# Shaping a minibinder for the acetolactate synthase small subunit

The target is the small subunit of acetolactate synthase from Mailhella, or possibly one domain of it: MKYVLSIVVDNHANVMARVSSLFARRRFNMSSVTAARTSDPNISIITIVTEGDAHILDQVIKQTLKLQEVKSVSVLPPNESLLSETLMLRLGFEDSTLSSLKDIVEVYRAKIIDLTSSSMVVQLTGKPSKIDGFLEVMSKYHITEMCRSGVIGMARGAQSDWWKRSEQA

The starting design is an 86-residue minibinder: GESLAEFIDRQVAKVKRRLPNDKYGDLFVEYLKVQKNLAENGRLTPEEFLEMVELMLDFAKSKGDKEAEKVLEEIIEDVEEFIKEQ

Computed backbone of the complex, before any changes:
Amino acid sequence: MKYVLSIVVDNHANVMARVSSLFARRRFNMSSVTAARTSDPNISIITIVTEGDAHILDQVIKQTLKLQEVKSVSVLPPNESLLSETLMLRLGFEDSTLSSLKDIVEVYRAKIIDLTSSSMVVQLTGKPSKIDGFLEVMSKYHITEMCRSGVIGMARGAQSDWWKRSEQA
Amino acid sequence: GESLAEFIDRQVAKVKRRLPNDKYGDLFVEYLKVQKNLAENGRLTPEEFLEMVELMLDFAKSKGDKEAEKVLEEIIEDVEEFIKEQ
Repeated sequence: MKYVLSIVVDNHANVMARVSSLFARRRFNMSSVTAARTSDPNISIITIVTEGDAHILDQVIKQTLKLQEVKSVSVLPPNESLLSETLMLRLGFEDSTLSSLKDIVEVYRAKIIDLTSSSMVVQLTGKPSKIDGFLEVMSKYHITEMCRSGVIGMARGAQSDWWKRSEQA
Repeated sequence: GESLAEFIDRQVAKVKRRLPNDKYGDLFVEYLKVQKNLAENGRLTPEEFLEMVELMLDFAKSKGDKEAEKVLEEIIEDVEEFIKEQ
């Protein structure tokens, strides 16, 4: 099962290295990692997508919290969270397939951000499931390049203290 | 209870039956089968499925495909009922 973790950290030197080293030492899955500073220059958020069962998730949370720089670890359940990711996808096409590609782009509300006589780059921002569905539909076309940003997320509702310690899993 | 994947499979059958000659019917079937596969892998919620059907409906409206609009509106109602029963 995939889990999305929001990890609030002090923005100290080597914090990313410490988190990634922990995941490597413990053989924890890390299918997506996104990191950025918040409006507080001393605080960063690391978003990690990991796979495992409830026991593995518990271990990931407990071990990550032991790191000195880690202020909190929150699980972001899909039904209680706002999750987002951006995809850019380069597609080769011929005149005969252009109309079909344009229909798919329109259905998913993706954007054509670059266009030549024989190729396009499309950008799609949305939930991970929307991105995955889009990629599956596009898989029968000539994909020549793909970039995914990684997942970001926050809890739904009126949460006002995003770095406050939260309950573990 | 009926799983989300089983529910979506019934919608695939409905589109095939109701829209066999529709210009976009095969496209809608393809999209629904993709959603079924995501559901089978635990990667889709019923609410996310509803959002995708709403996108399909918006597309049908933009093309003036009134037969598809009718079927997709019926599917939306059925998804909303499925969500209430979960």

The site centres on two helical stretches of the target, D103 to Y108 and S129 to V137. Target residues V107, Y108, G133 and V137 offer a largely nonpolar surface, bordered by the charges of E106, R109, K127 and E136. The binder meets it mainly with helices 2 and 3.

All structures and effects here come from computed predictions of the interface, and none is measured. Mutations are always in the binder. Each mutant is built from and compared with the running best, initially the starting design.

## The charged border and helix 2

What happens with L44H+K63S?

The pair is predicted to be severely damaging. Binder K63, on helix 3, forms a salt bridge with target E106, while loop residue L44 only grazes target S129. Serine cannot supply that charge pairing, but the mutant has no reliable placement on the target, so the cause stays uncertain.

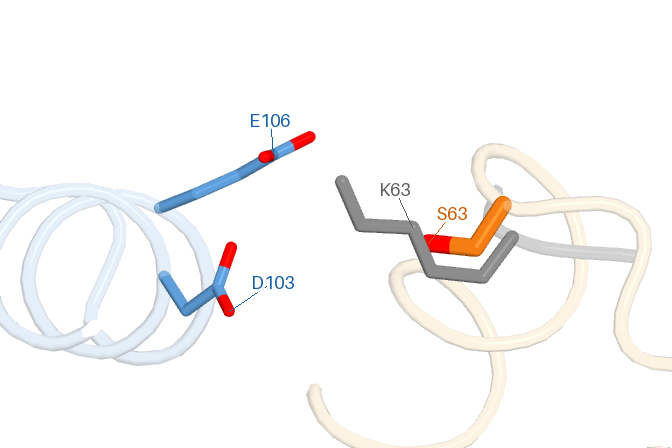
K63S is shown with target D103 and E106, with the old side chain gray, the new one orange and the target's residues blue. Each close-up shows one of several predicted models, with close polar atoms joined by dashes; the text counts only contacts that most of the models share.

How does E30G+M52K fare?

It is predicted to be very damaging, with no dependable binding mode. The mutations remove binder E30's salt bridge to target K140 and put a charge where M52 rests against target Y108. Burying a lysine is generally costly, though either mutation could contribute.

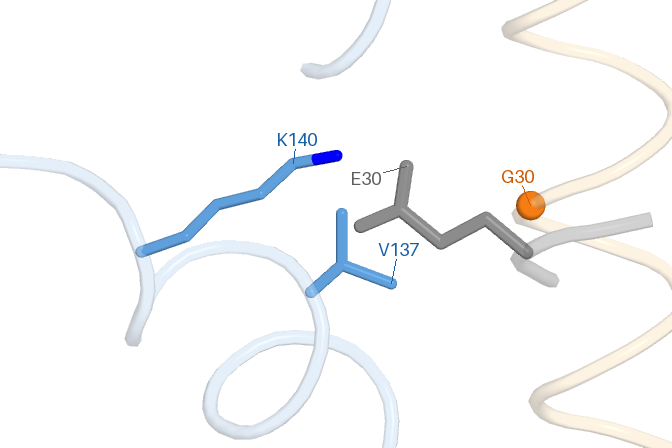
E30G is shown with target V137 and K140.

What follows from E30Y+V34G, both on helix 2?

The predicted effect is damaging. Y30 trades the salt bridge for packing against target V137 and K140 and a hydrogen bond to the V137 backbone. Whereas V34 covers target G133, E136 and V137, glycine scarcely reaches E136. Binder Y31 also loses target V137, although M52 gains target K130. The lost packing plausibly outweighs the gains.

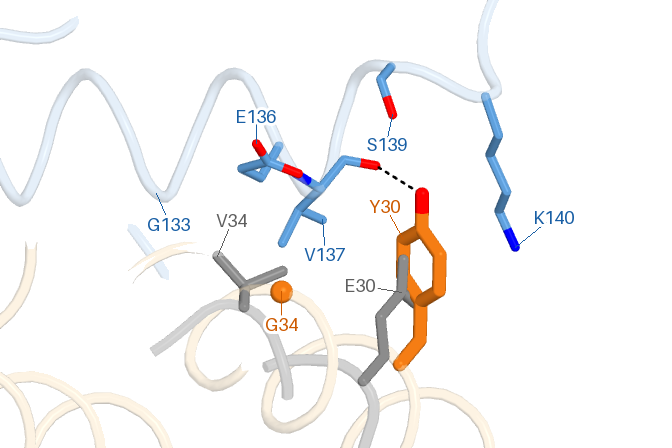
E30Y+V34G is shown with target G133, E136, V137 and K140.

What does F7L+N37K do?

This mutant is predicted to be advantageous. Binder N37 hydrogen-bonds to target E136, while the longer, positive lysine both lies against that glutamate and forms a salt bridge with it. Position 7, on helix 1, has no lasting target contact either way, so K37 is the likelier explanation, though it is not tested alone. Both mutations enter the running best.

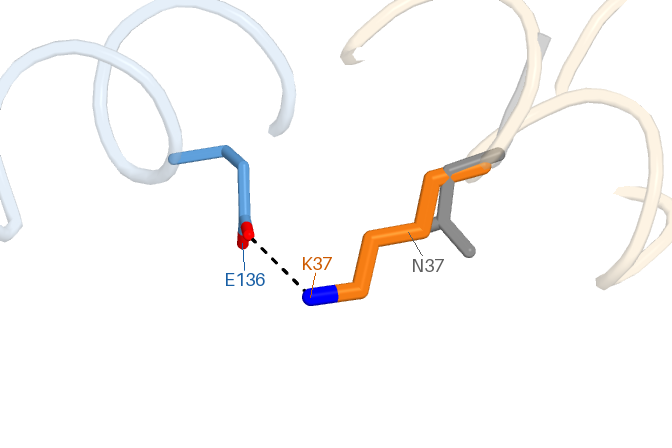
N37K is shown with target E136.

Where does K37I+L44V lead?

The prediction is heavily damaging, and the binder's position becomes uncertain. Isoleucine cannot keep K37's salt bridge to target E136, and its branched shape suits a helix less well. L44 only brushes target S129, but a role in shaping the binder's loop remains possible.

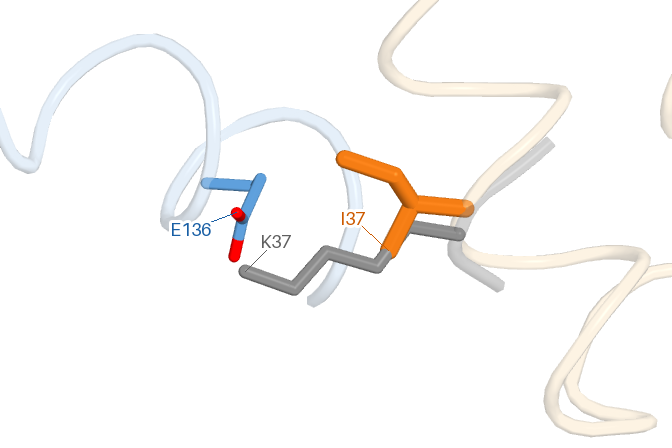
K37I is shown with target E136.

## Helix 3 and the preceding loop

What is the effect of M52R+S62K?

It is predicted to be strongly damaging. In the running best, M52 lies against target Y108 and S62 hydrogen-bonds to target E106. No trustworthy complex emerges with long, positive side chains in their place. Together with the M52K mutant, this hints that charge suits position 52 poorly.

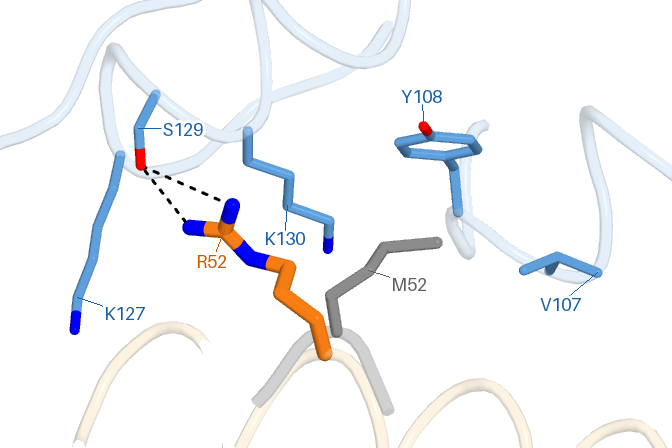
M52R is shown with target V107, Y108, K127, S129 and K130.

How does the design respond to L55F+K63T?

These mutations are predicted to be severely damaging, leaving the pose unresolved. A bulky ring replaces the leucine that leans on target R109, and threonine cannot reproduce K63's salt bridge with target E106. Crowding and lost attraction are both plausible causes.

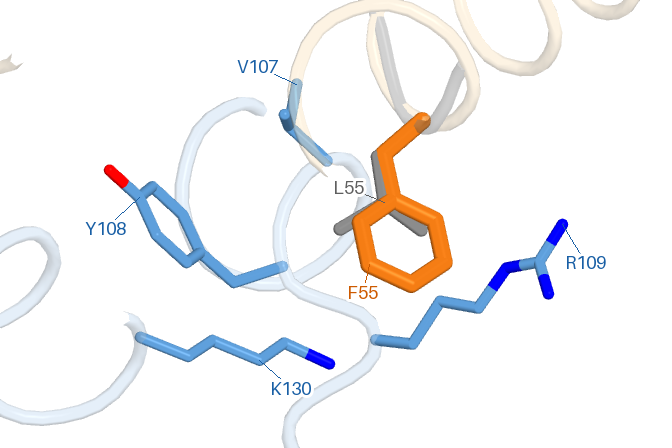
L55F is overlaid on the earlier design's pose, with target V107, Y108, R109 and K130.

What about Y24F+R43D?

The pair is predicted to be damaging. Either ring at position 24, on helix 2, just skims target D103. Binder R43 sits near the similarly positive target K2, whereas D43 makes only faint contact with target S129. Removing a repulsion would ordinarily help, so these contacts do not explain the result.

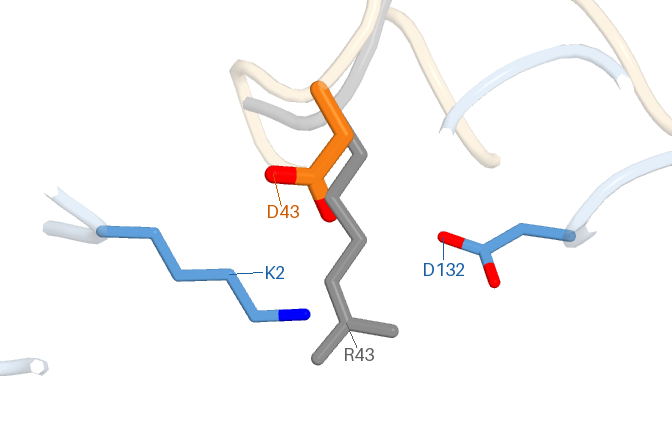
R43D is shown with target K2 and D132.

## Across helices 2 and 3

What comes of V34Y+S62R?

A highly damaging effect is predicted, with no clear bound arrangement. Tyrosine may be too large for valine's place over target G133, E136 and V137. Arginine could attract target E106 in principle, but it is much longer than the serine that hydrogen-bonds there.

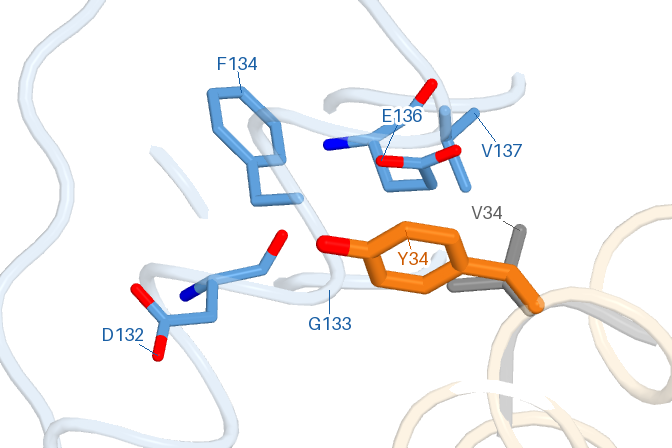
V34Y is overlaid on the earlier design's pose, with target D132, G133, F134, E136 and V137.

How does E30W+D58L compare?

It is predicted to be very damaging. Binder E30 and D58 form salt bridges with target K140 and R109 respectively, and neither hydrophobic replacement can do so. The mutant cannot be placed reliably, so any new contacts are unknown.

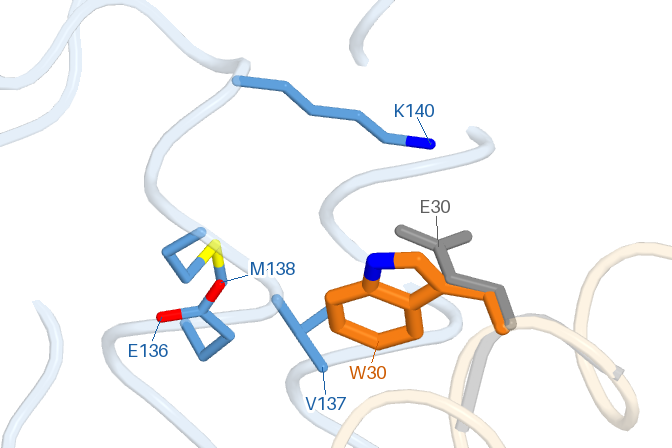
E30W is overlaid on the earlier design's pose, with target E136, V137, M138 and K140.

What results from D58Y+K63E?

This combination is predicted to be severely damaging and yields no convincing complex. Tyrosine lacks the charge that pairs D58 with target R109. Glutamate at position 63 would probably repel target E106, which lysine attracts.

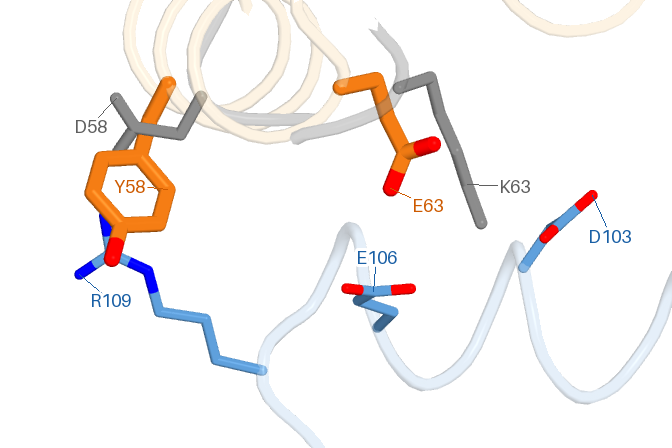
D58Y+K63E is shown with target D103, E106 and R109.

And E48N+D58R?

The predicted outcome is strongly damaging, again without a settled pose. Binder E48 lies along target K127 and hydrogen-bonds to target S129, a role that the shorter, neutral asparagine may fill poorly. R58 would face the like charge of target R109. Every replacement of D58 tried accompanies a large loss, though always alongside another mutation.

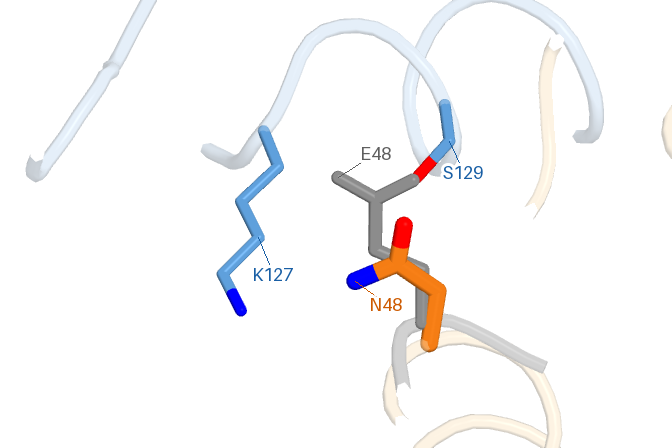
E48N is shown with target K127 and S129.

## Around target V107 and Y108, and beyond the site

What happens with E30G+Y31I?

The pair is predicted to be highly advantageous. G30 gives up the salt bridge to target K140 and makes no persistent contact. Y31 rests on target V107, Y108 and V137, while I31 retains V107 and Y108. A compact aliphatic side chain may fit this patch better, but the contacts alone do not explain the gain, and neither mutation is isolated.

Both mutations join the running best. Since E30G also appears in E30G+M52K, suspicion for that earlier loss shifts toward M52K, although the backgrounds differ.

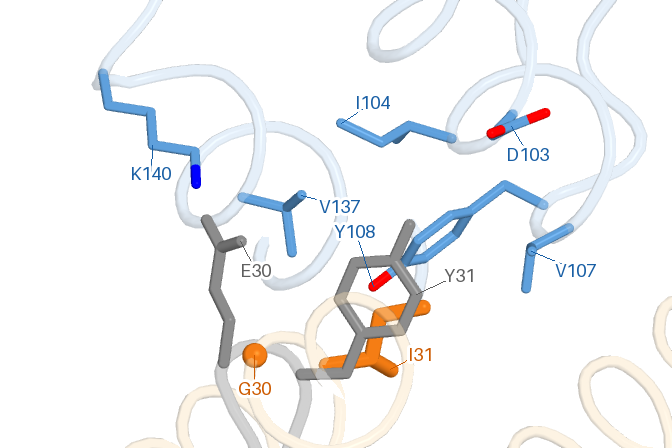
E30G+Y31I is shown with target D103, I104, V107, Y108, V137 and K140.

How does M52I+E67Q turn out?

It is predicted to be tolerated, with essentially no change, and the running best stays. M52's packing on target Y108 gives way to light contact between I52 and target Y108 and K130. Position 67, on helix 4, has no stable target contact with either residue. Staying nonpolar may matter more at position 52 than exact shape.

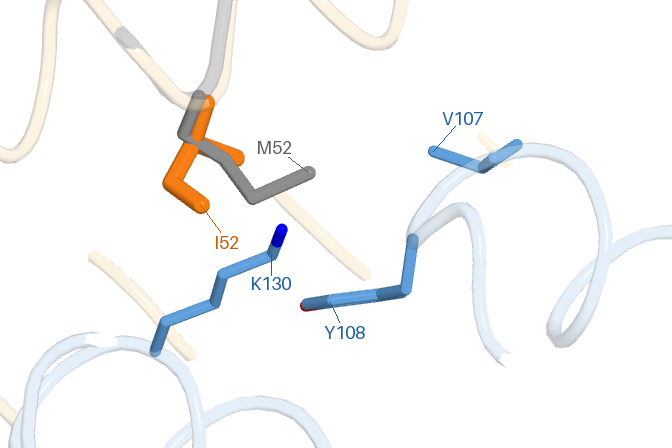
M52I is shown with target V107, Y108 and K130.

What does A13Q+Q35E do?

The prediction is neutral: the mutations are tolerated but not carried forward. Neither position 13 on helix 1 nor position 35 on helix 2 consistently touches the target before or after, which fits the result.

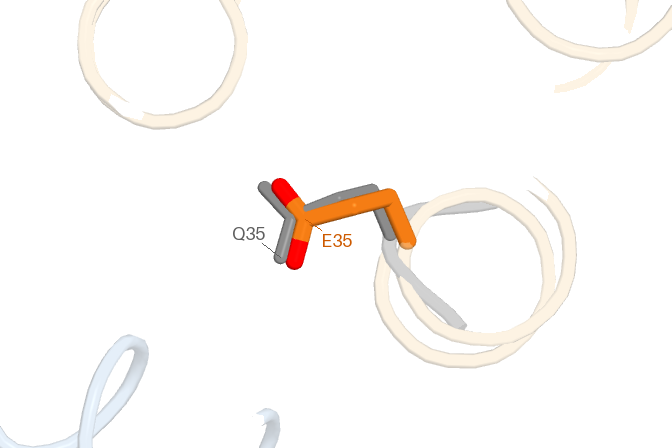
Q35E is shown, with no target residue near enough to draw.

What follows from E48Y+F59Q?

This mutant is predicted to be heavily damaging. Y48 lies against target P78, K127 and S129 and hydrogen-bonds to the P78 backbone, but lacks glutamate's charge and its hydrogen bond to S129. F59 spans target D103, E106 and V107, whereas Q59 keeps E106 and V107 and hydrogen-bonds to E106. Binder S62 loses its own bond to that glutamate, while binder Y24 and L27 settle against target D103. The new contacts apparently cannot make up for losing the acid, the aromatic ring or both.

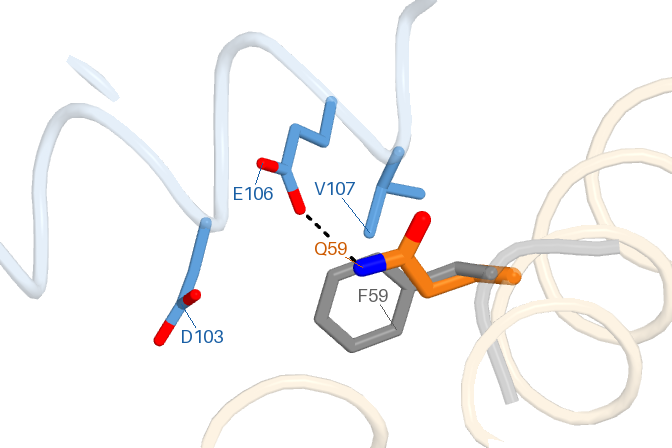
F59Q is shown with target D103, E106 and V107.

How does V34K+F59M fare?

A severely damaging effect is predicted. K34 keeps target E136 and V137 but loses G133, while M59 touches the same target residues as phenylalanine. Binder Y24 and L27 gain packing on target D103, and binder L38 on target D132. The fit of a small valine or a flat ring may matter more than a wider spread of contacts.

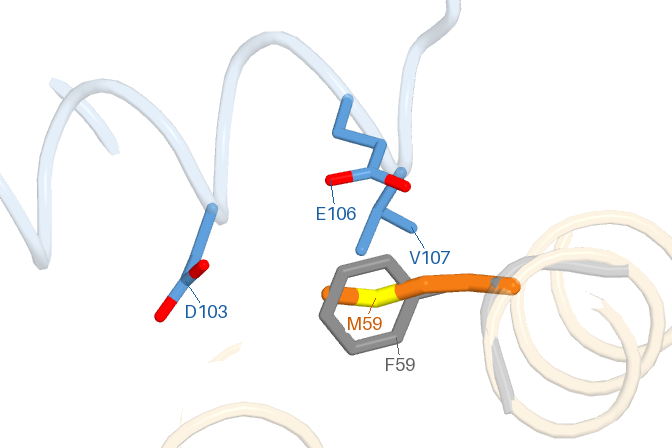
F59M is shown with target D103, E106 and V107.

## The whole interface

The overall best design carries F7L+E30G+Y31I+N37K: GESLAELIDRQVAKVKRRLPNDKYGDLFVGILKVQKKLAENGRLTPEEFLEMVELMLDFAKSKGDKEAEKVLEEIIEDVEEFIKEQ

Its interface is confidently modelled, and the combined mutations are predicted to be highly advantageous relative to the start.

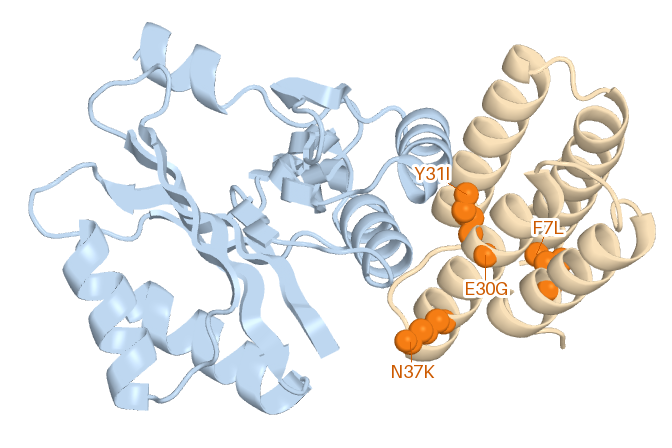
The final complex shows the target in pale blue and the binder in pale orange, with side chains that differ from the start as orange spheres.

Because mutations come in pairs, preferences at single positions are inferences. At the centre, the predictions favor well-fitted nonpolar side chains: I31 on target V107 and Y108, a small V34 over target G133 and V137, methionine or isoleucine at 52 near target Y108, and aromatic F59 across target D103, E106 and V107.

Around that centre, they favor complementary polar partners. Binder K37 and K63 pair with target E136 and E106, and binder E51 and D58 with target K127 and R109. Binder E48 and S62 hydrogen-bond to target S129 and E106. The salt bridge to target K140 appears dispensable, at least alongside I31.

The predictions argue against positive charge at binder position 52, glycine or long side chains at 34, and giving up the ring at 59 or the matched charges at 37, 48, 58 and 63.